# Antibody variants against an Immunity protein 35 domain-containing protein

The antibody Fv examined here covers a largely hydrophobic surface of an Immunity protein 35 domain-containing protein, where helical segments run into a loop beside a set of strands. All structures and binding effects are model predictions, and experiments might show something different.

Target sequence: MLFQDAYEAAQRYLDEHMRSTHKMEIVVASCAEYPGAWVFGYNTRRFLADGDLMATLVGNGPVVVPKDGGAIYLGSSASPIADQLA

Starting design: VH: QVQLQQSGPRLVRPSQTLSLTCAISGDSVSSTNSAWSWIRQSPSRGLEWLGRTLYRSRWNDDYAVSVKSRITVNPDTSRNQFTLQLNSVTPEDTALYYCARMNGDTINPMLAFDYWGQGTLVTVSS VL: QSALTQPASVSGSPGQSITISCTGTSSDIGEFPLVSWYQQHPDKAPKVLLYEVSNRASGVSSRFSGSKSGNTASLTISGLQAEDQADYHCSSASPSDWKVFGGGTKLTVL

Predicted starting complex, target first:
């Protein structure tokens, strides 16, 4: 699975599950590649670009896109994602 | 490892300006993942957040209401440090002053003070 | 006065569990799940234990756990040990002051 495919899948996941119910603009903040998955961090533009720390999403685990074509899901925010994927 | 080393005078007279410095190693004062704060502690008020600075596209400052008219937190990228200036001090400003890093990682924001300086006891007295 | 209310002291015996409360308002703890907890031994700087109510900081024992219900956050220490004797501080976001702290709780291990 190429990065571009995973990125577009993550963006669709955010559109369907996060952006439809949130008041503030949500953007992808980061990407990390793991042996079996691509992992995308996200938060509000106000938190990421404007330094408005109170605008942060809370409890938002990253978007996990399995390379094998499995269902996209949210990781837990309670532990490092590397530990969850092992 | 991130370390914060404080320096500055321990005795300040009323009406003068309290100035403290926090030198950073193991991180950069301009890191977009970190916010840099001053916090003080006294027996009567406990821990009290005073203010912070952080770099996101530009330097962004925020200060506690109780000191907002008297405080400045300044970054110094060339020395990798940040300073507290508190003007017009009174004996009520006597406290143990800490600098601290708030982890503002853009992926997994902790928004908690994960590294602290050693503390500087500042007495405001004639 | 502190923006968040903690008991001034709590005590427990080795091996027991204790809970320290941190009560705010609907405008801070009630609205923001950004509670953090700090341990402070005498003459030392505070050390972060928990953030975002219940997440443990790196290297913090699983004996420390956190929760929130309404306007009250709680720190629970299980399997109490002598080295747990310290001051404990809670903190939360607030709309007026970016961060606010509780008054602190002195834990005595008997």
């Amino acid at each position: 699975m190429l990065f571009q495919d995973a990125y577009e899948a993550a963006q669709r996941y955010l559109d369907e599950h996060m952006r439809s119910t949130h008041k503030m603009e949500i953007v992808v903040a980061s990407c990390a590649e793991y042996p079996g998955a691509w992992v995308f961090g996200y938060n509000t533009r106000r938190f990421l670009a404007d330094g408005d720390l109170m605008a942060t999403l809370v409890g938002n685990g990253p978007v996990v896109v399995p390379k094998d074509g499995g269902a996209i899901y949210l990781g837990s925010s309670a532990s490092p994602i590397a530990d969850q994927l092992a | 490892q991130v370390q914060l080393q404080q320096s500055g005078p321990r005795l300040v007279r009323p009406s003068q300006t309290l100035s403290l410095t926090c030198a950073i190693s193991g991180d950069s004062v301009s890191s977009t993942n970190s916010a840099w704060s001053w916090i003080r502690q006294s027996p009567s008020r406990g821990l009290e957040w005073l203010g912070r600075t952080l770099y996101r596209s530009r330097w962004n400052d925020d200060y506690a209401v109780s000191v907002k008219s008297r405080i400045t937190v300044n970054p110094d990228t060339s020395r990798n440090q940040f300073t507290l200036q508190l003007n017009s001090v009174t004996p009520e400003d006597t406290a143990l002053y800490y600098c601290a890093r708030m982890n503002g990682d853009t992926i997994n924001p902790m928004l908690a003070f994960d590294y602290w300086g050693q503390g500087t006891l500042v007495t405001v007295s004639s | 006065q502190s923006a968040l209310t903690q008991p001034a002291s709590v005590s427990g015996s080795p091996g027991q569990s204790i809970t320290i409360s941190c009560t705010g308002t609907s405008s801070d703890i009630g609205e923001f799940p950004l509670v953090s907890w700090y341990q402070q031994h005498p003459d030392k700087a505070p050390k972060v234990l928990l953030y975002e109510v219940s997440n443990r900081a790196s290297g913090v024992s699983s004996r420390f756990s956190g929760s929130k219900s309404g306007n009250t956050a709680s720190l629970t220490i299980s399997g109490l040990q002598a080295e747990d004797q310290a001051d404990y501080h809670c903190s939360s976001a607030s709309p007026s002051d970016w961060k606010v702290f509780g008054g602190g709780t002195k834990l005595t291990v008997l």

Numbering runs sequentially along each chain and follows no antibody scheme. In the starting design, the heavy-chain loops CDR-H2 and CDR-H3 lie against the target around Phe47, Leu48 and Leu53, while the light-chain loops cover target Met54, Val58 and Gly59. Each step mutates the running best, initially the starting design, and is compared with it.

## Step 1: heavy-chain I107H and light-chain S94L

I107H replaces a CDR-H3 isoleucine that grazes target Ser30 and Gly41, and S94L a CDR-L3 serine that grazes target Met54. Predicted binding by the variant trails that of the running best. The variant cannot be placed reliably on the target, so contacts offer no explanation.

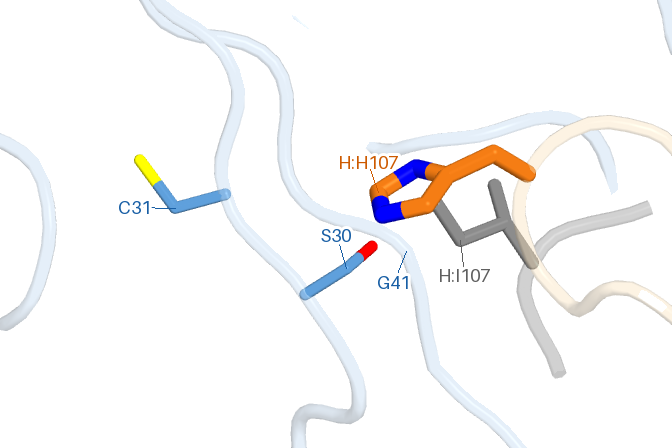
Heavy-chain I107H is overlaid on the earlier pose, with the old side chain gray, the new one orange, and target Ser30, Cys31 and Gly41 blue. Each close-up shows one of several predicted models, with close polar atoms joined by dashes; the discussion ignores those that don't recur across predictions.

## Step 2: heavy-chain N108D

N108D adds a negative charge in CDR-H3, where the asparagine has no consistent target contact. The change is predicted to hurt binding in this background. The modelled complex is too uncertain to show why.

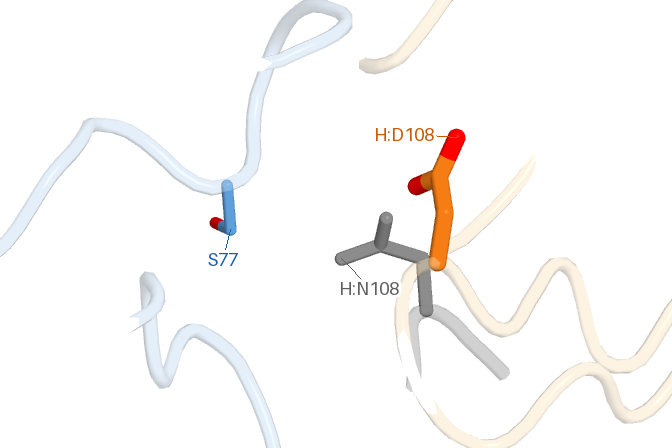
Heavy-chain N108D is overlaid on the earlier pose near target Ser77.

## Step 3: heavy-chain R56M and light-chain E52T

R56M replaces a CDR-H2 arginine that hydrogen-bonds to the backbone of target Phe47 and Leu48. E52T replaces a CDR-L2 glutamate that rests on target Val58 and bonds to the Gly59 backbone. The computed effect on binding is detrimental. No reliable arrangement emerges, though loss of these hydrogen bonds is a plausible cause.

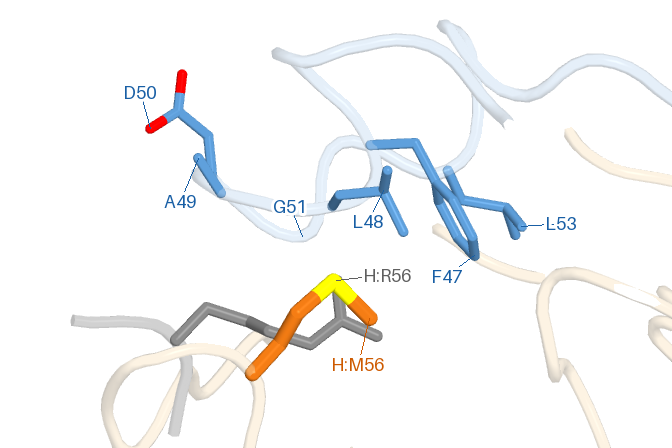
Heavy-chain R56M appears with target Phe47, Leu48 and Gly51.

## Step 4: heavy-chain G104L

G104L puts leucine in place of a CDR-H3 glycine that only brushes target Phe47. Predicted binding far surpasses that of the running best, and the mutation is carried forward.

The leucine also only brushes Phe47, but its neighbors shift. Heavy-chain Thr106 moves from target Leu48 to Gly41, and heavy-chain Ile107 gains target Cys31 and Ala32, while heavy-chain Arg56 loses target Gly51. Leucine allows less backbone freedom than glycine and may settle the loop against the target's strands.

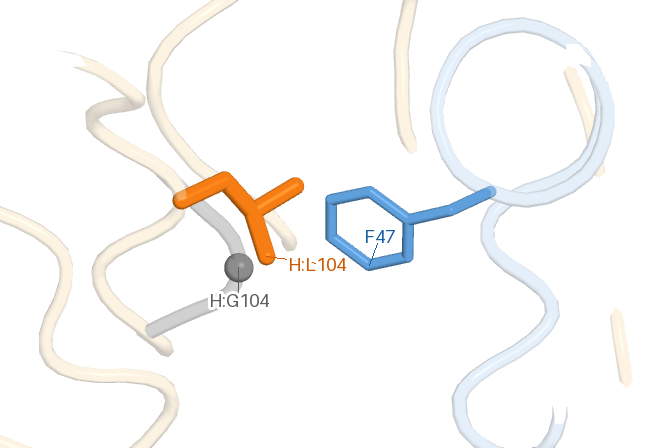
Heavy-chain G104L appears beside target Phe47.

## Step 5: heavy-chain M102T

M102T shortens a CDR-H3 methionine that now makes marginal contact with target Leu53. The change hurts modelled binding. Threonine has no persistent target contact, suggesting that the longer nonpolar side chain helps cover Leu53 or support the loop.

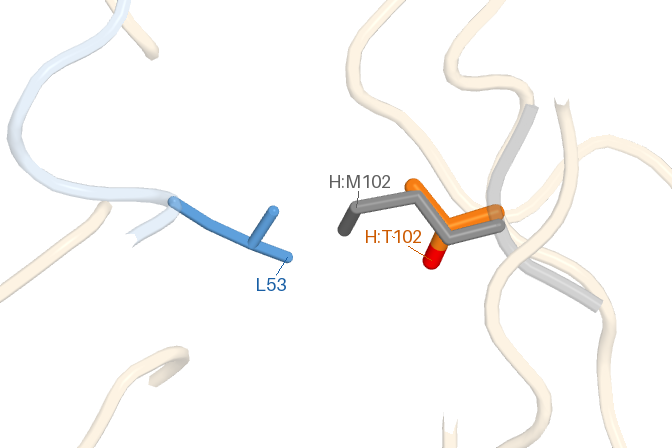
Heavy-chain M102T appears beside target Leu53.

## Step 6: heavy-chain I107L and N108L

Two CDR-H3 residues become leucine. Ile107 nestles among target Ser30, Cys31, Ala32, Val39, Pro62 and Ile81, while Asn108 rests on target Pro80 and hydrogen-bonds to the Ile81 backbone. The predicted effect on binding is detrimental.

Leu107 only skims the strands, and Leu108 meets target Ser79 and Pro80 without a hydrogen bond. Poorer shape fit, the missing polar group or both could be responsible.

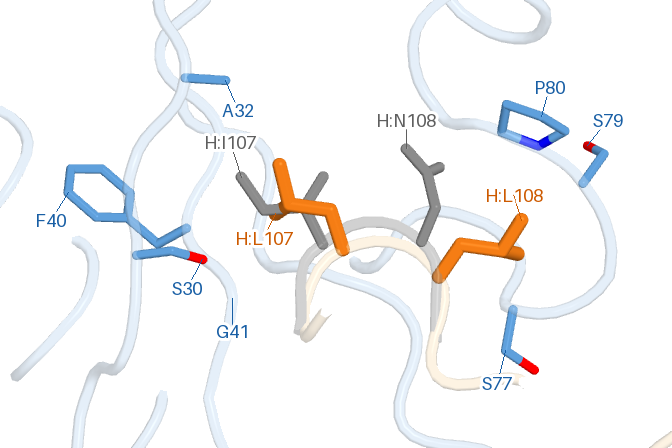
Heavy-chain I107L and N108L appear with target Ser30, Ala32, Ser79 and Pro80.

## Step 7: heavy-chain P109A and light-chain Y51F

P109A replaces a CDR-H3 proline that grazes target Asn60 and Ser77. Y51F removes the hydroxyl from a framework tyrosine that hydrogen-bonds to the target Ser77 backbone. Computed binding trails that of the running best.

Both new residues merely brush Ser77, and heavy-chain Ile107 loses target Ala32. The cost may come from the lost bond or from a more flexible loop.

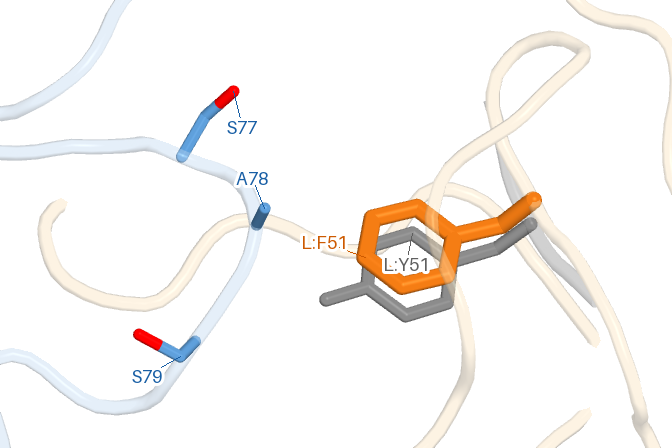
Light-chain Y51F appears with target Ser77, Ala78 and Ser79.

## Step 8: light-chain S27T

S27T adds a methyl group to a CDR-L1 serine in faint contact with target Met54. The change is about neutral for predicted binding and is not kept. Threonine makes no lasting target contact, while heavy-chain Pro109 settles against target Ser77. This peripheral position appears to tolerate a similar side chain.

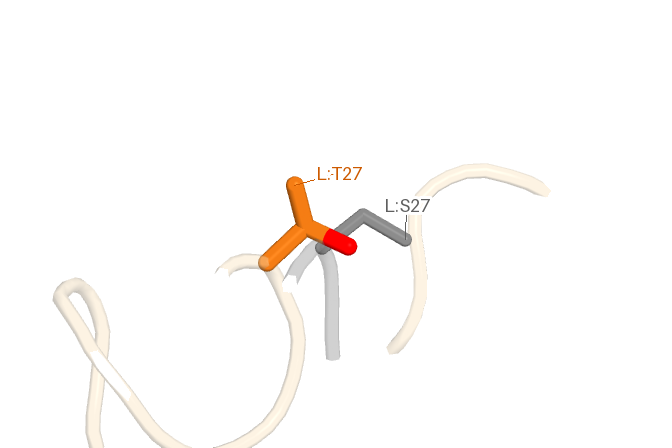
Light-chain S27T is shown with no target residue close enough to draw.

## Step 9: light-chain Y51L

Y51L exchanges the framework tyrosine that bonds to the target Ser77 backbone for leucine. The expected effect on binding is strongly detrimental. Leucine has no steady hold on the target. Together with step 7, this suggests that the ring supplies reach and the hydroxyl an anchor.

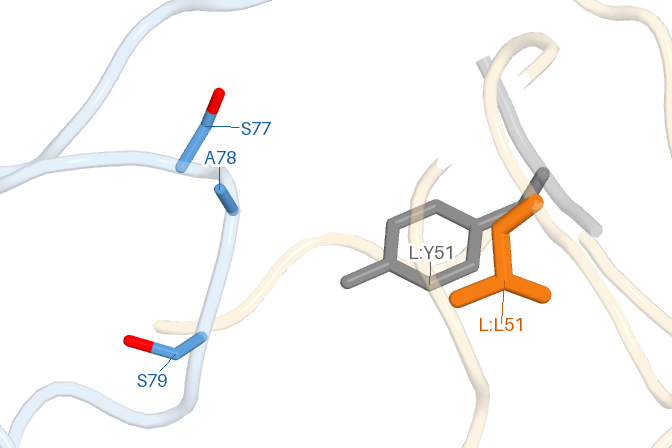
Light-chain Y51L appears with target Ser77, Ala78 and Ser79.

## Step 10: heavy-chain L54V and light-chain F32Y

L54V trims a CDR-H2 leucine that grazes target Gly51, and F32Y adds a hydroxyl to a CDR-L1 ring lying on target Met54. Predicted binding surpasses that of the running best, and both mutations are carried forward.

The tyrosine keeps the Met54 contact, while the valine has no consistent target partner. Heavy-chain Arg56 gains target Ala49, and heavy-chain Asn60 gains target Asp50. CDR-H2 may sit more favorably, but this step cannot apportion the benefit.

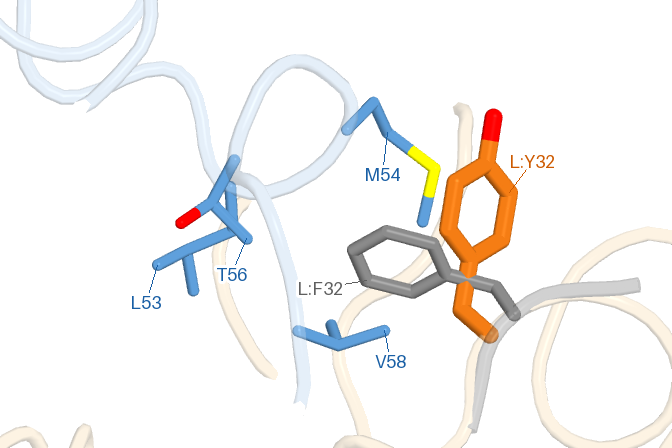
Light-chain F32Y appears with target Leu53, Met54, Thr56 and Val58.

## Step 11: heavy-chain N108Q and light-chain S94T

N108Q lengthens the asparagine that contacts target Pro80 and Ile81, and S94T enlarges the serine that brushes target Met54. The pair hurts predicted binding.

Glutamine nevertheless contacts target Pro62, Pro80 and Ile81 and bonds to the backbone of Ser76, Ser79 and Ile81, while threonine still brushes Met54. CDR-H2 meanwhile shifts from target Ala49 and Asp50 toward Gly51 and Leu53. These contacts do not readily explain the decline.

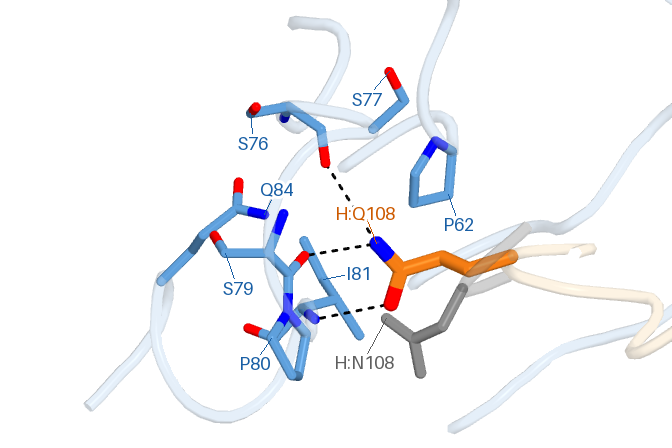
Heavy-chain N108Q appears with target Pro62, Ser76, Ser79, Pro80 and Ile81.

## Step 12: heavy-chain T106Q and light-chain W98M

T106Q replaces a CDR-H3 threonine that fits against target Ala29 and Gly41 and hydrogen-bonds to Ser30. W98M replaces a CDR-L3 tryptophan that covers target Leu53 and bonds to the Gly51 backbone. The modelled effect on binding is strongly detrimental.

Glutamine lies against target Leu48 instead, methionine keeps only Leu53, and heavy-chain Ile107 loses target Cys31, Ala32 and Val39. Lost hydrogen bonds and a looser seat on the strands probably contribute.

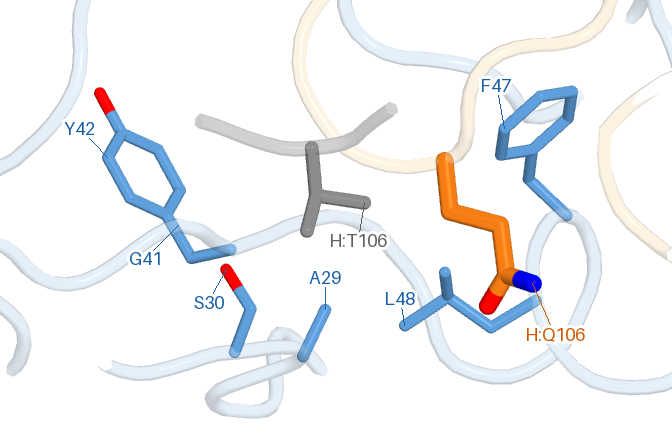
Heavy-chain T106Q appears with target Ala29, Ser30, Gly41 and Leu48.

## Step 13: heavy-chain V54L

V54L restores leucine in CDR-H2, where valine has no regular target contact. Predicted binding trails that of the running best. The leucine reaches target Leu53 as heavy-chain Leu111 loses it, and heavy-chain Leu104 gains target Phe47. With light-chain Tyr32 unchanged, this reversal isolates a benefit of valine, perhaps from less crowding around Leu53.

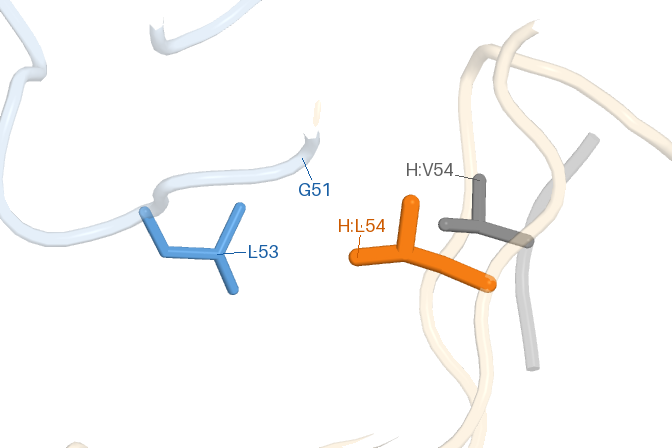
Heavy-chain V54L appears with target Gly51 and Leu53.

## Step 14: heavy-chain T106I and light-chain A93P

T106I removes the hydroxyl that bonds to target Ser30, and A93P replaces a CDR-L3 alanine resting on target Leu53. The pair is predicted to hurt binding severely.

Isoleucine contacts target Gly41, Tyr42 and Leu48, and proline contacts Leu53 and Met54. As in step 12, a larger residue at heavy-chain position 106 forfeits the Ser30 bond. That is a plausible shared cause, although proline could also strain CDR-L3.

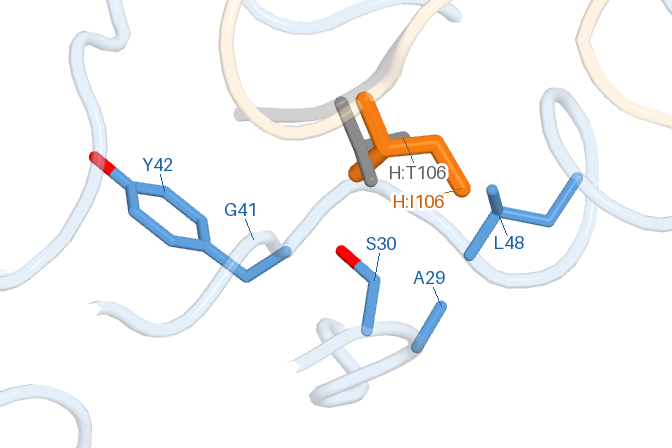
Heavy-chain T106I appears with target Ser30, Gly41, Tyr42 and Leu48.

## Step 15: light-chain E52H

E52H substitutes histidine for the glutamate that lies on target Val58 and bonds to the Gly59 backbone. The computed effect on binding is strongly detrimental.

Histidine only grazes Val58, and CDR-H3 loses contacts with target Cys31, Ala32 and Gly41. A carboxylate readily accepts a hydrogen bond from a backbone amide, and this anchor may help align the wider interface.

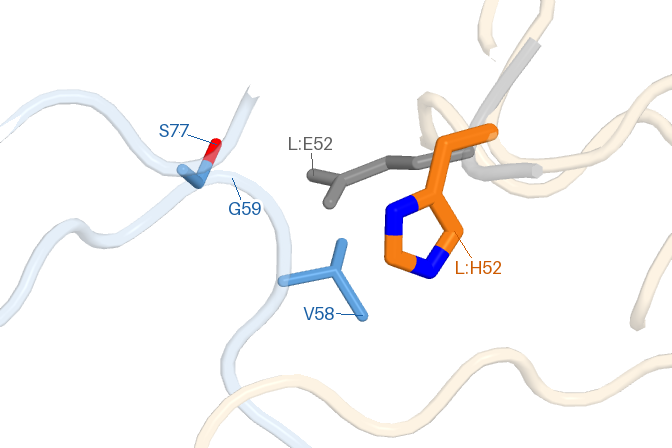
Light-chain E52H appears with target Val58, Gly59 and Ser77.

## Step 16: heavy-chain R56Y and I107L

R56Y replaces the arginine bonded to the backbone of target Phe47 and Leu48, and I107L alters the branching of the isoleucine seated on the target's strands. Modelled binding trails that of the running best.

Tyrosine still touches target Leu48 and Ala49 but forms neither bond. Leucine contacts target Ser30, Val39 and Phe40, giving up Cys31, Ala32, Pro62 and Ile81, and heavy-chain Asn108 loses target Pro80. Either mutation could account for the decline.

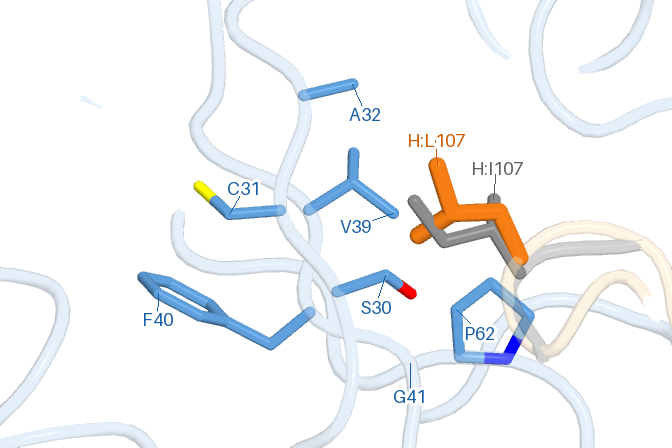
Heavy-chain I107L appears with target Ser30, Cys31, Ala32, Val39 and Phe40.

## Step 17: light-chain S27G

S27G removes the serine side chain that lightly touches target Met54. The change greatly hurts predicted binding. Glycine makes no stable target contact, CDR-H2 shifts from target Asp50 toward Gly51 and Leu53, and heavy-chain Ile107 loses target Cys31. Threonine also lacks the Met54 contact yet is tolerated, so added flexibility in CDR-L1 is a likelier cause than that loss.

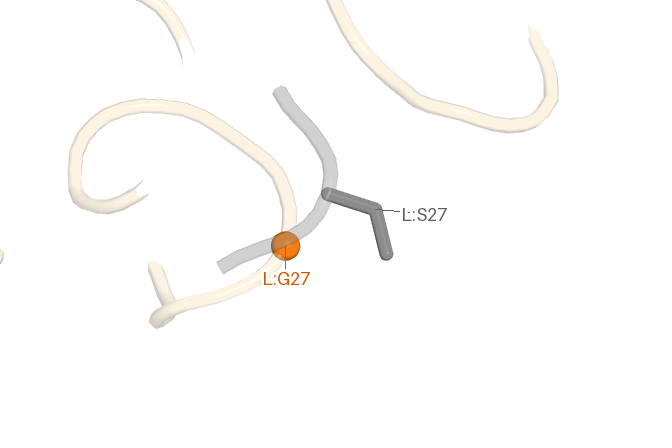
Light-chain S27G is shown with no target residue near enough to include.

## Step 18: heavy-chain N108D

N108D now replaces an asparagine that rests on target Pro80 and bonds to the Ile81 backbone. The predicted effect on binding is favorable, and the mutation is carried forward.

Aspartate keeps both contacts, while CDR-H2 moves from target Ala49 and Asp50 toward Gly51 and Leu53. The negative charge may suit the backbone amide of Ile81 at the start of a helix. In step 2, where the same mutation is unfavorable, the asparagine has no such partner, so the benefit probably depends on how CDR-H3 is seated.

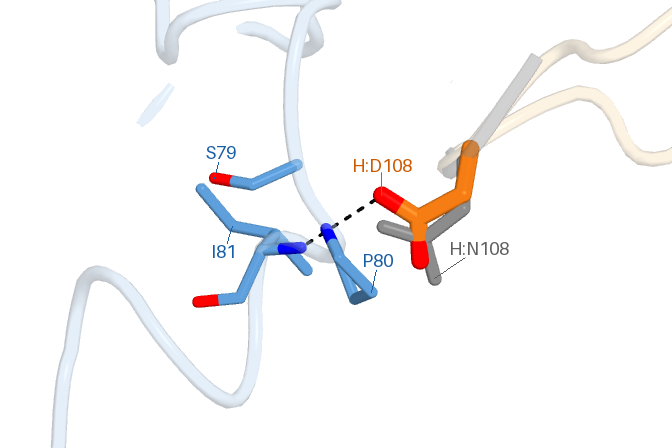
Heavy-chain N108D appears with target Ser79, Pro80 and Ile81.

## Heavy-chain L54V, G104L and N108D with light-chain F32Y

The best design overall combines these four mutations. Its predicted binding far surpasses that of the starting design, and its interface is modelled with confidence.

Final design: VH: QVQLQQSGPRLVRPSQTLSLTCAISGDSVSSTNSAWSWIRQSPSRGLEWLGRTVYRSRWNDDYAVSVKSRITVNPDTSRNQFTLQLNSVTPEDTALYYCARMNLDTIDPMLAFDYWGQGTLVTVSS VL: QSALTQPASVSGSPGQSITISCTGTSSDIGEYPLVSWYQQHPDKAPKVLLYEVSNRASGVSSRFSGSKSGNTASLTISGLQAEDQADYHCSSASPSDWKVFGGGTKLTVL

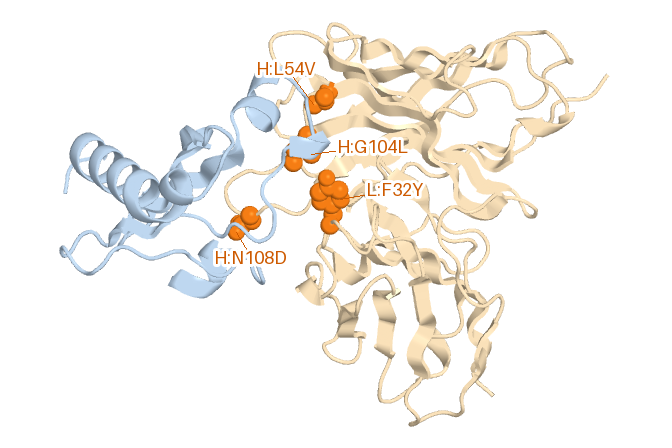
The final complex shows the target in pale blue and the binder in pale orange, with side chains that differ from the start as orange spheres.

## What the target wants from a binder

The predictions favor a heavy-chain CDR-H3 seated against the target's strands. Leu104 appears to support that seat while touching target Phe47 and Leu53. The small, polar Thr106 bonds to target Ser30, and the beta-branched Ile107 fits the patch around target Cys31, Ala32 and Val39, although neither preference is tested alone. With the loop so placed, the short, acidic Asp108 is favored at the target Ile81 backbone.

Elsewhere, the favored designs pair nonpolar cover with hydrogen bonds to the target backbone. Light-chain Tyr32, Ala93 and Trp98 cover target Leu53 and Met54, light-chain Pro33 and Leu34 cover target Val58, and heavy-chain Leu111 covers target Phe47 and Thr56. Heavy-chain Arg56 bonds to target Phe47 and Leu48, and light-chain Glu52 to target Gly59. Tyrosine is preferred at light-chain position 51, though in the final complex light-chain Asn55 supplies the bond to target Ser77.

The predictions disfavor removing these polar anchors, as well as leucine in place of heavy-chain Val54, threonine in place of heavy-chain Met102 and glycine in place of light-chain Ser27. Added contacts alone do not ensure better predicted binding, and residues that hardly touch the target can matter greatly, probably by shaping the loops that do.